# A helical minibinder against the copper chaperone PCu(A)C

The surface covered by the binder lay on the Shewanella copper chaperone PCu(A)C, across several strands and their neighbouring loops. It was rich in methionine, valine and proline, with arginines and histidines among them.

Target sequence: MKGRFCLFVLLCSWFAVAQASELMVHDAWIRGMPPTSRVVPVYLSLHNPSDKPLVLKAITSPRGVVELHQTLMENEVMRMQGVEAIQIPPHGMVKLAPGGYHGMMSDFKTGVPALGEEVALTLTLADGETLSVMAKVTAQGEAHDHSMHH

Starting sequence of the 91-residue minibinder: MKEEELKIDLEKIEYLVKNKDGNMKELAKLINKLIEEYPDVSPKQVEKLIELINNRAIKTKDEKIFMGYMAAILALFKKLDKLIEEKRKQQ

A model of the two together, with the target as the first chain:
Amino acid sequence: MKGRFCLFVLLCSWFAVAQASELMVHDAWIRGMPPTSRVVPVYLSLHNPSDKPLVLKAITSPRGVVELHQTLMENEVMRMQGVEAIQIPPHGMVKLAPGGYHGMMSDFKTGVPALGEEVALTLTLADGETLSVMAKVTAQGEAHDHSMHH
Amino acid sequence: MKEEELKIDLEKIEYLVKNKDGNMKELAKLINKLIEEYPDVSPKQVEKLIELINNRAIKTKDEKIFMGYMAAILALFKKLDKLIEEKRKQQ
């Protein structure tokens, strides 16, 4: 009589499923531009509290097409260059801000986003995870005292 | 003296933007000089430049030239935000 015993160790793997994405998004905003403009800049701050690098591959919006860009300095001359991804190091922060990385939204669905409008953004990471945030259209970078004090 | 130099450099920038040429490297150098060497440029002067460059950018079909105008606009927005923040501190 052979024991058929071996069986059911089905639960040996209790799925220590490591959560891959803990990317945090802060201070998302769009700089308001005149209604005749072809693009608007998209800004936000990215914080990676995890122990592994995260990679932002895309920002999308129903309001228009967003491309990622980087401002470069070449012999004290600024220029812009499209980028395929933005790396966020472990425990690091990357700002999409004037003079650095930024989004550029074009091909607007219903015209240039208006001052005070809230625009939905979806961030897609290289691992397929997504985050949704709302960006407010403002005339200039707000002092974020309210968000820091809240 | 510095105020006269600022006026001259602003006029050079305006000339480059208003005249139909693709001197993006020269424009970018003058914008960088404005940002770095004139901490007291007024917000209204910066806003005027942003508007002027944007009016030119929307008419530009060459993507590299357009992106050059946008780089200048973004750099000027950064300067403008700093100037406005400095005014708030003085109150």

The binder's fourth helix made most of the contacts. Its second helix rested against target Val77, and its third met the target loop from Thr36 to Arg38. In each round, a script made one or more swaps in the best design so far. Every structure and binding outcome described here came from computation rather than experiment.

## The fourth helix and its flanking contacts

Round 1 evaluated binder Lys78 to Arg together with Asp81 to Glu. This binder was predicted to bind far more weakly than the starting design. Lys78 had lain against target Pro98, while Asp81 had formed a salt bridge with target Arg31 and a hydrogen bond to the backbone of Gly141. The variant had no reliable binding pose. Both charges were conserved, which suggested that length or shape mattered at one or both positions.

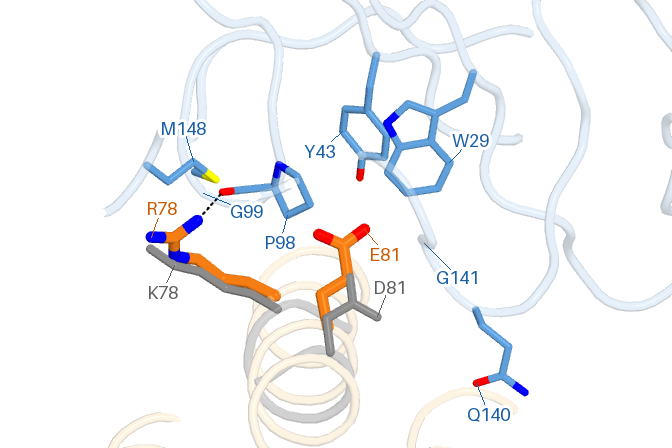
Binder Asp81 to Glu and Lys78 to Arg, with old side chains in gray, new ones in orange, and target residues including Trp29, Pro98 and Gly141 in blue. Dashes in these pictures mark polar contacts in a single prediction; some don't hold up in repeat predictions, and the text doesn't count them.

In round 2, where binder Asn32 to Thr and Met70 to Ser were made, predicted affinity fell steeply. Asn32 had only grazed the target, whereas Met70 had nestled against target Val39 and Met104. The variant could not be placed with confidence. Loss of methionine's nonpolar bulk seemed the likelier cause, although the swaps were not separated.

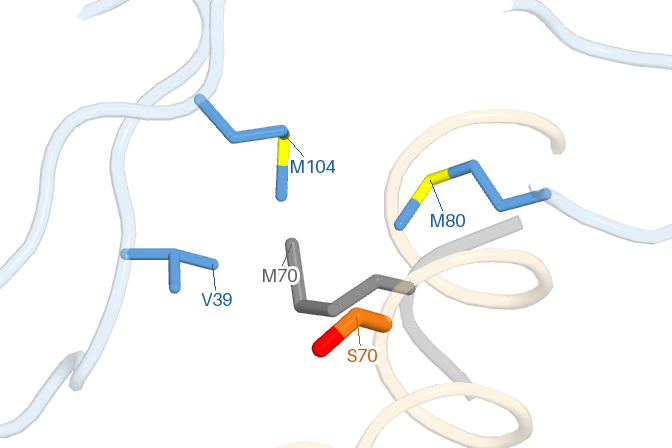
Binder Met70 to Ser, beside target Val39, Met80 and Met104.

Binder Ala28 to Glu, in round 3, was expected to weaken binding greatly. Both side chains touched target Val77, so the contacts alone did not explain the result. A longer, charged group may have been hard to accommodate beside the nonpolar valine.

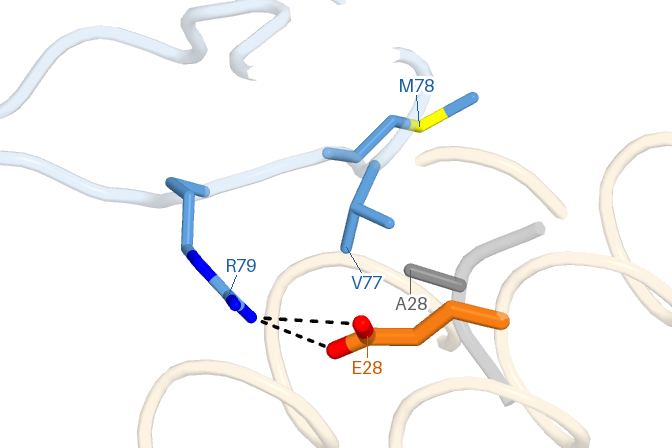
Binder Ala28 to Glu, with target Val77, Met78 and Arg79.

Round 4 tested binder Asn54 to Leu, and modelled binding was much weaker than for the best design so far. Asn54 had made a hydrogen bond to target Ser37, and no dependable pose remained after the swap. Leucine is similar in size but its side chain cannot hydrogen-bond, so that polar link probably helped position the third helix.

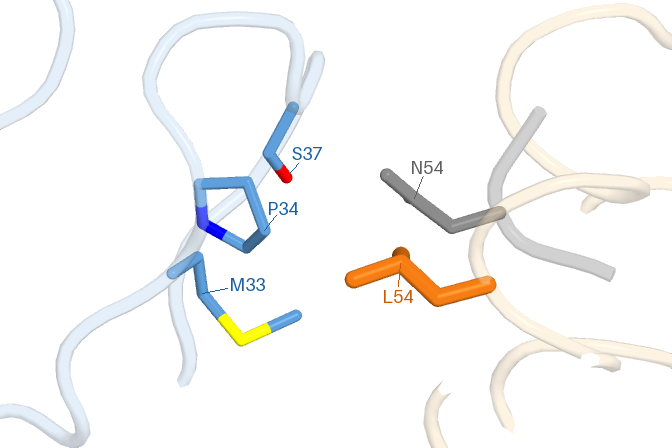
Binder Asn54 to Leu, near target Met33, Pro34 and Ser37.

With binder Asn32 to Lys in round 5, predicted affinity was roughly preserved. Asparagine's glancing contacts with target Met73, Glu76 and Met78 gave way to a lysine with no steady partner. Binder Asp81 also lost its hydrogen bond to target Gly141. These contacts apparently contributed little, and the swap was not kept.

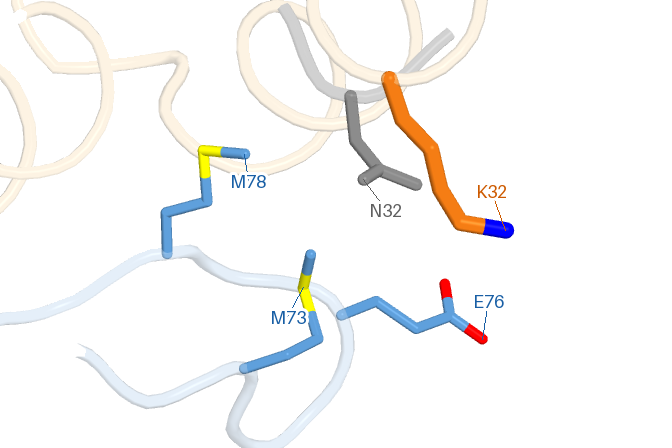
Binder Asn32 to Lys, with target Met73, Glu76 and Met78.

## Around the target's arginines

In round 6, binder Phe66 to Asp and Asp81 to Ser were together expected to weaken binding severely. Phe66 had rested on target Arg38 and Val39, and Asp81 had paired with target Arg31. No trustworthy pose emerged. The missing ring, the missing salt bridge or both could have been responsible.

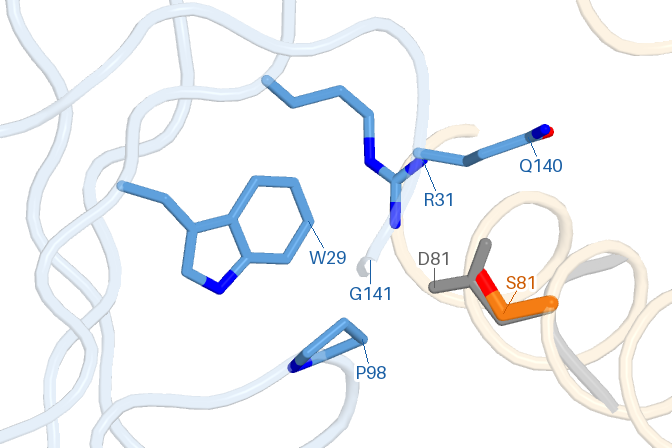
Binder Asp81 to Ser, with the variant laid onto the earlier design's pose near target Trp29, Arg31 and Gly141.

Round 7 evaluated binder Phe77 to Val, which gave far weaker computed binding than the best design so far. The ring had covered target Arg31 and Met33, and the valine variant found no convincing pose. A short, branched side chain presumably could not replace the broad face that phenylalanine offered to these long residues.

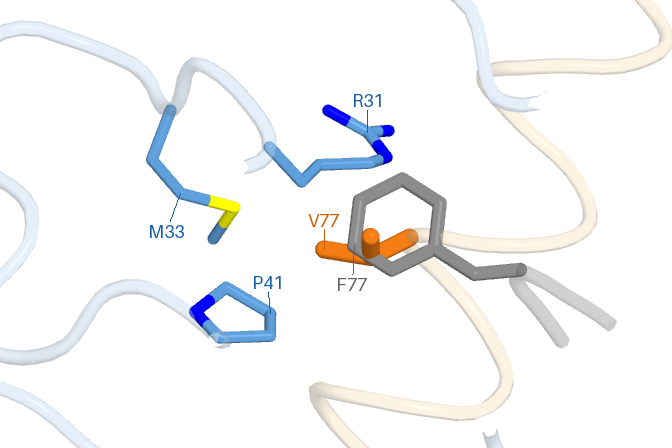
Binder Phe77 to Val, facing target Arg31, Met33 and Pro41.

Where binder Asn32 to Ile and Glu63 to Ala were made, in round 8, modelled affinity stayed about level. Ile32 settled against target Asn75 and Met78, but Ala63 gave up a salt bridge to target Arg38, and binder Ala28 left target Val77. Either the bridge was worth little or the new packing offset its loss. Neither swap was carried forward.

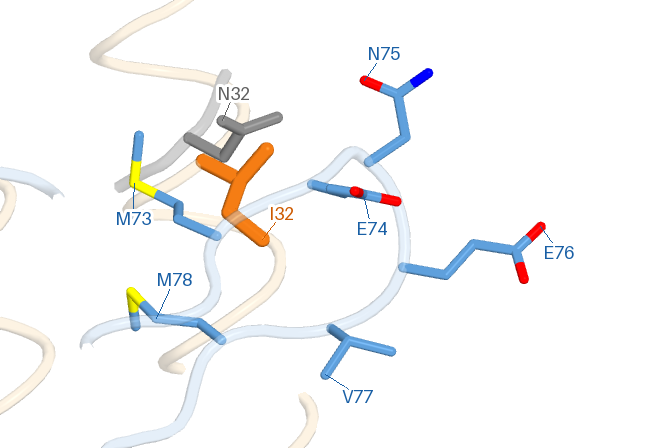
Binder Asn32 to Ile, along the target stretch from Met73 to Met78.

Binder Phe77 to Leu, in round 9, was expected to reduce binding sharply. The ring's contacts with target Arg31 and Met33 were gone, and the pose again became uncertain. Since leucine fared like valine despite its greater bulk, this site seemed to need the reach or flatness of a ring.

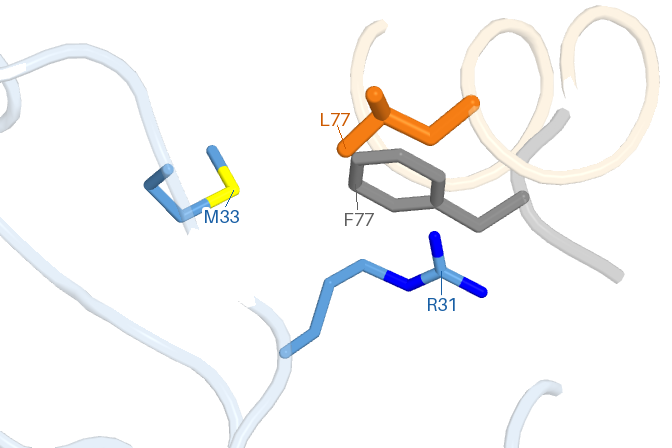
Binder Phe77 to Leu, beside target Arg31 and Met33.

## The strand surface and its bordering loops

Round 10 paired binder Asn54 to Tyr with Leu74 to His. This binder was predicted to bind more weakly than the starting design, still the best so far. Tyr54 kept a hydrogen bond to target Ser37 and added packing against Met33, Pro34 and Ser37. His74 retained leucine's contacts with target Pro41, Met80 and His102, and hydrogen-bonded to His102. Elsewhere, binder Phe77 reached target Pro98, but binder Ala28, Ala57 and Ile58 lost contacts with target Val77, Arg38 and Thr36, respectively. The local gains may have come at the expense of the wider fit.

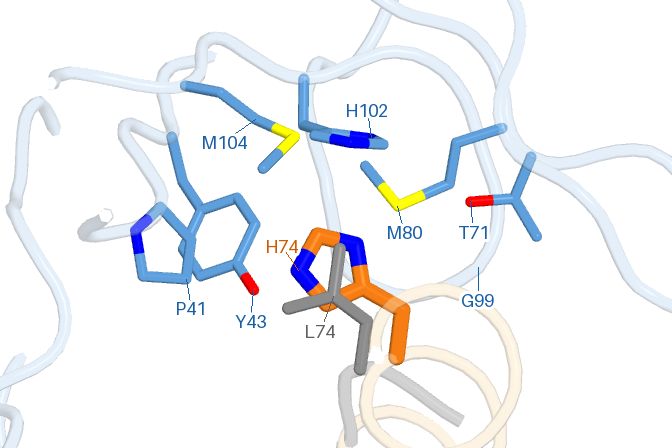
Binder Leu74 to His, among target residues including Pro41, Met80 and His102.

With binder Ala28 to Ser and Gly68 to Asn in round 11, predicted affinity climbed. Ser28 stayed against target Val77, and Asn68 brushed target Arg79 where glycine had made no steady contact. Binder Ala57 lost its backbone hydrogen bond to target Arg38, and binder Ile58 lost touch with target Ser37. These changes did not explain the gain, and neither swap could be credited alone. Both were carried forward in the new best design so far.

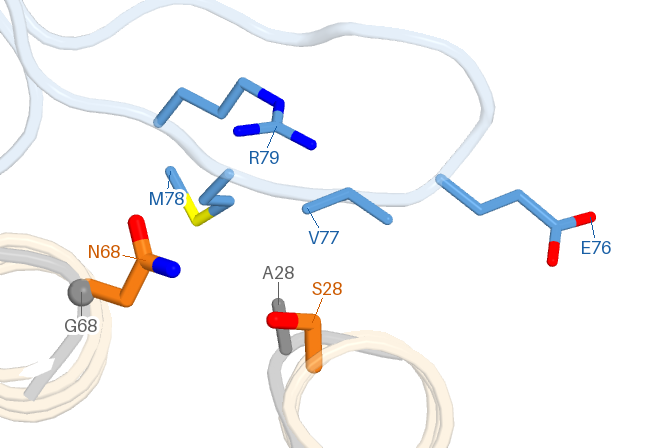
Binder Ala28 to Ser and Gly68 to Asn, with target Glu76, Val77, Met78 and Arg79.

In round 12, binder Ile58 to Arg with Phe77 to Leu was expected to weaken binding greatly. Arg58 touched target Thr36 as isoleucine had, while Leu77 kept target Arg31 but lost Met33 and Gln140. Binder Ala57 regained its bond to target Arg38, but binder Glu63 lost its salt bridge there, and binder Ile84 parted from target Gly141. Given round 9, removal of the ring was the likelier cause.

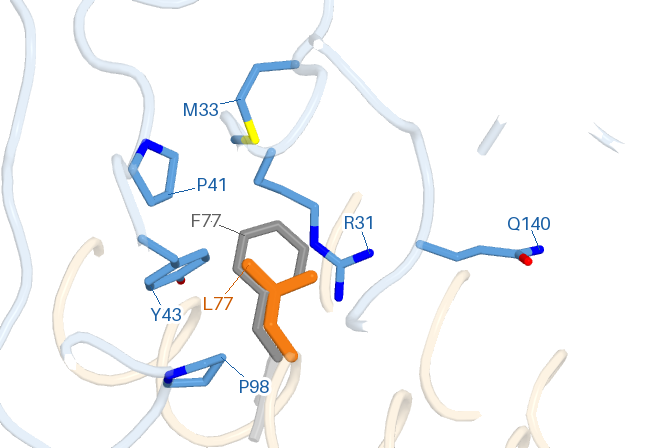
Binder Phe77 to Leu, amid target residues including Arg31, Met33 and Gln140.

Round 13 tested binder Phe66 to Asp alone, and computed binding was far weaker than for the best design so far. The ring had lain across target Arg38 and Val39, whereas aspartate scarcely reached Arg38 despite their opposite charges. Binder Ile58 gained a backbone hydrogen bond to that arginine, but binder Glu63, Phe77 and Ile84 lost contacts. The loop appeared to favor nonpolar cover here over a short acid.

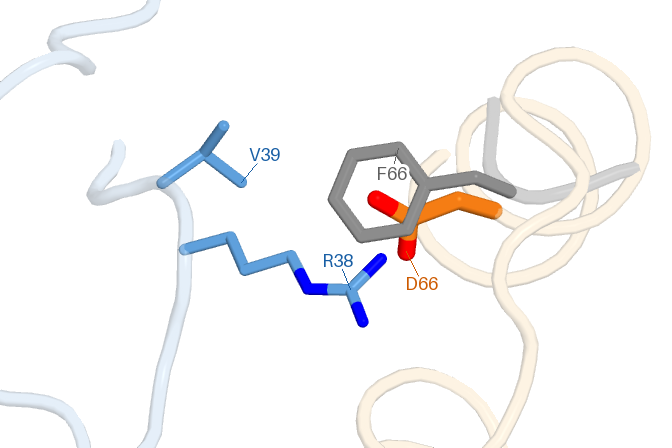
Binder Phe66 to Asp, next to target Arg38 and Val39.

Where binder Lys29 to His and Asp81 to Tyr were made, in round 14, predicted affinity declined. His29 lost lysine's faint contact with target Glu76. Tyr81 leaned on target Trp29, Pro98 and Gln140 but forfeited the salt bridge to Arg31. The added packing probably did not repay the lost charge pair, though His29 may have contributed.

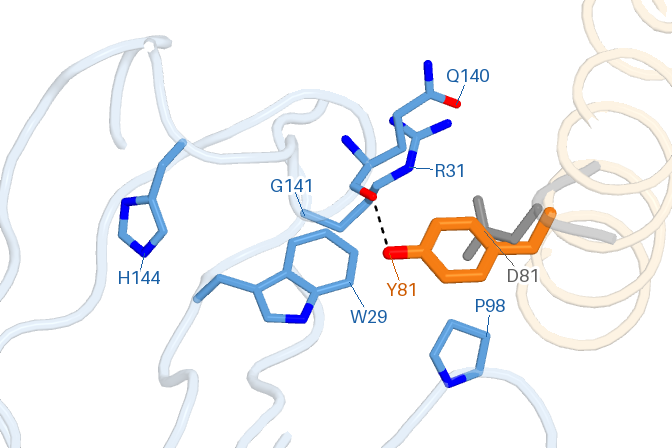
Binder Asp81 to Tyr, near target Trp29, Arg31, Pro98 and Gln140.

Binder Leu74 to Asn, in round 15, was expected to improve binding. Leucine had sat against target Pro41, Met80 and His102. Asparagine kept Met80, met Pro98 and formed a hydrogen bond to target Thr71. Its compact amide may have satisfied the threonine hydroxyl within an otherwise greasy patch, a link that the bulkier histidine of round 10 had not made. This variant became the best design so far.

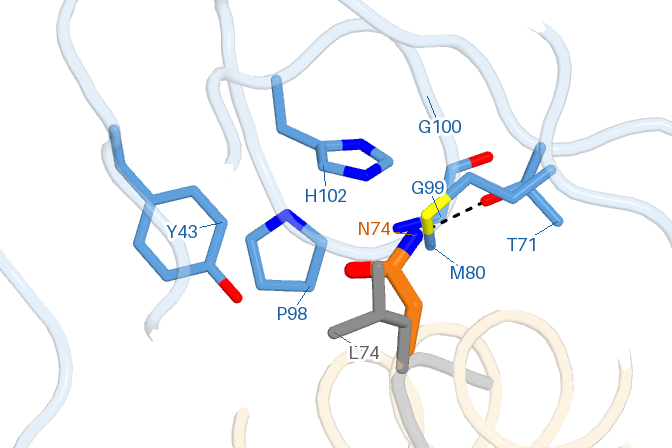
Binder Leu74 to Asn, with target Thr71, Met80, Pro98 and His102.

Round 16 evaluated binder Ile58 to Trp with Phe77 to Asp. This binder was predicted to bind far more weakly than the best design so far. Ile58 had touched target Thr36, and Phe77 by now spanned target Arg31, Met33, Pro41, Pro98 and Gln140. The variant lacked a reliable pose. The result matched the earlier losses of this ring, although crowding by tryptophan could not be excluded.

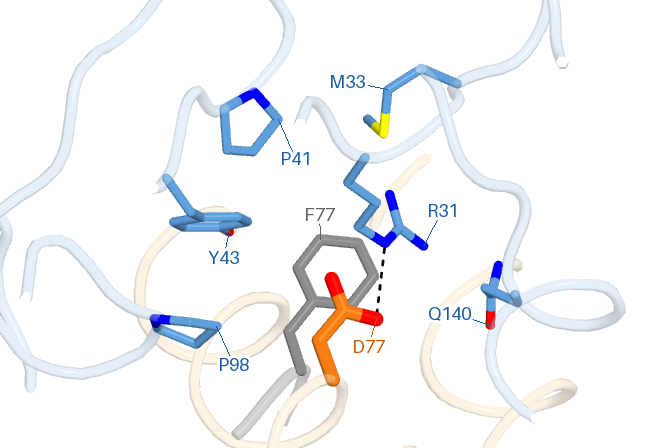
Binder Phe77 to Asp, among target Arg31, Met33, Pro41, Pro98 and Gln140.

## The interface as a whole

The best design overall came from round 15 and carried Ala28 to Ser, Gly68 to Asn and Leu74 to Asn. It was predicted to bind far better than the start, with a confidently modelled interface.

Final sequence: MKEEELKIDLEKIEYLVKNKDGNMKELSKLINKLIEEYPDVSPKQVEKLIELINNRAIKTKDEKIFMNYMAAINALFKKLDKLIEEKRKQQ

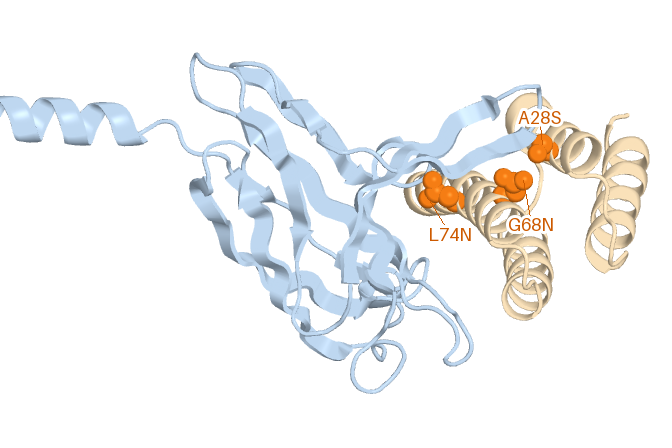
The whole final complex, with the target in pale blue, the binder in pale orange and side chains that differ from the start as orange spheres.

The predictions favored a binder anchored by its fourth helix, with aromatic Phe66 on target Arg38 and Val39, and Phe77 on target Arg31 and Met33. They also favored hydrogen bonds from binder Asn54 to target Ser37 and from binder Asn74 to target Thr71, and a small residue at binder position 28, where serine helped in company with Asn68. Paired swaps gave less certain support to nonpolar Met70 and to the short acid Asp81 opposite target Arg31, while binder position 32 seemed tolerant. The changes to avoid in the binder, by these predictions, were an aliphatic residue in place of Phe77, an acid at position 28 or 66, and a purely nonpolar side chain at position 54.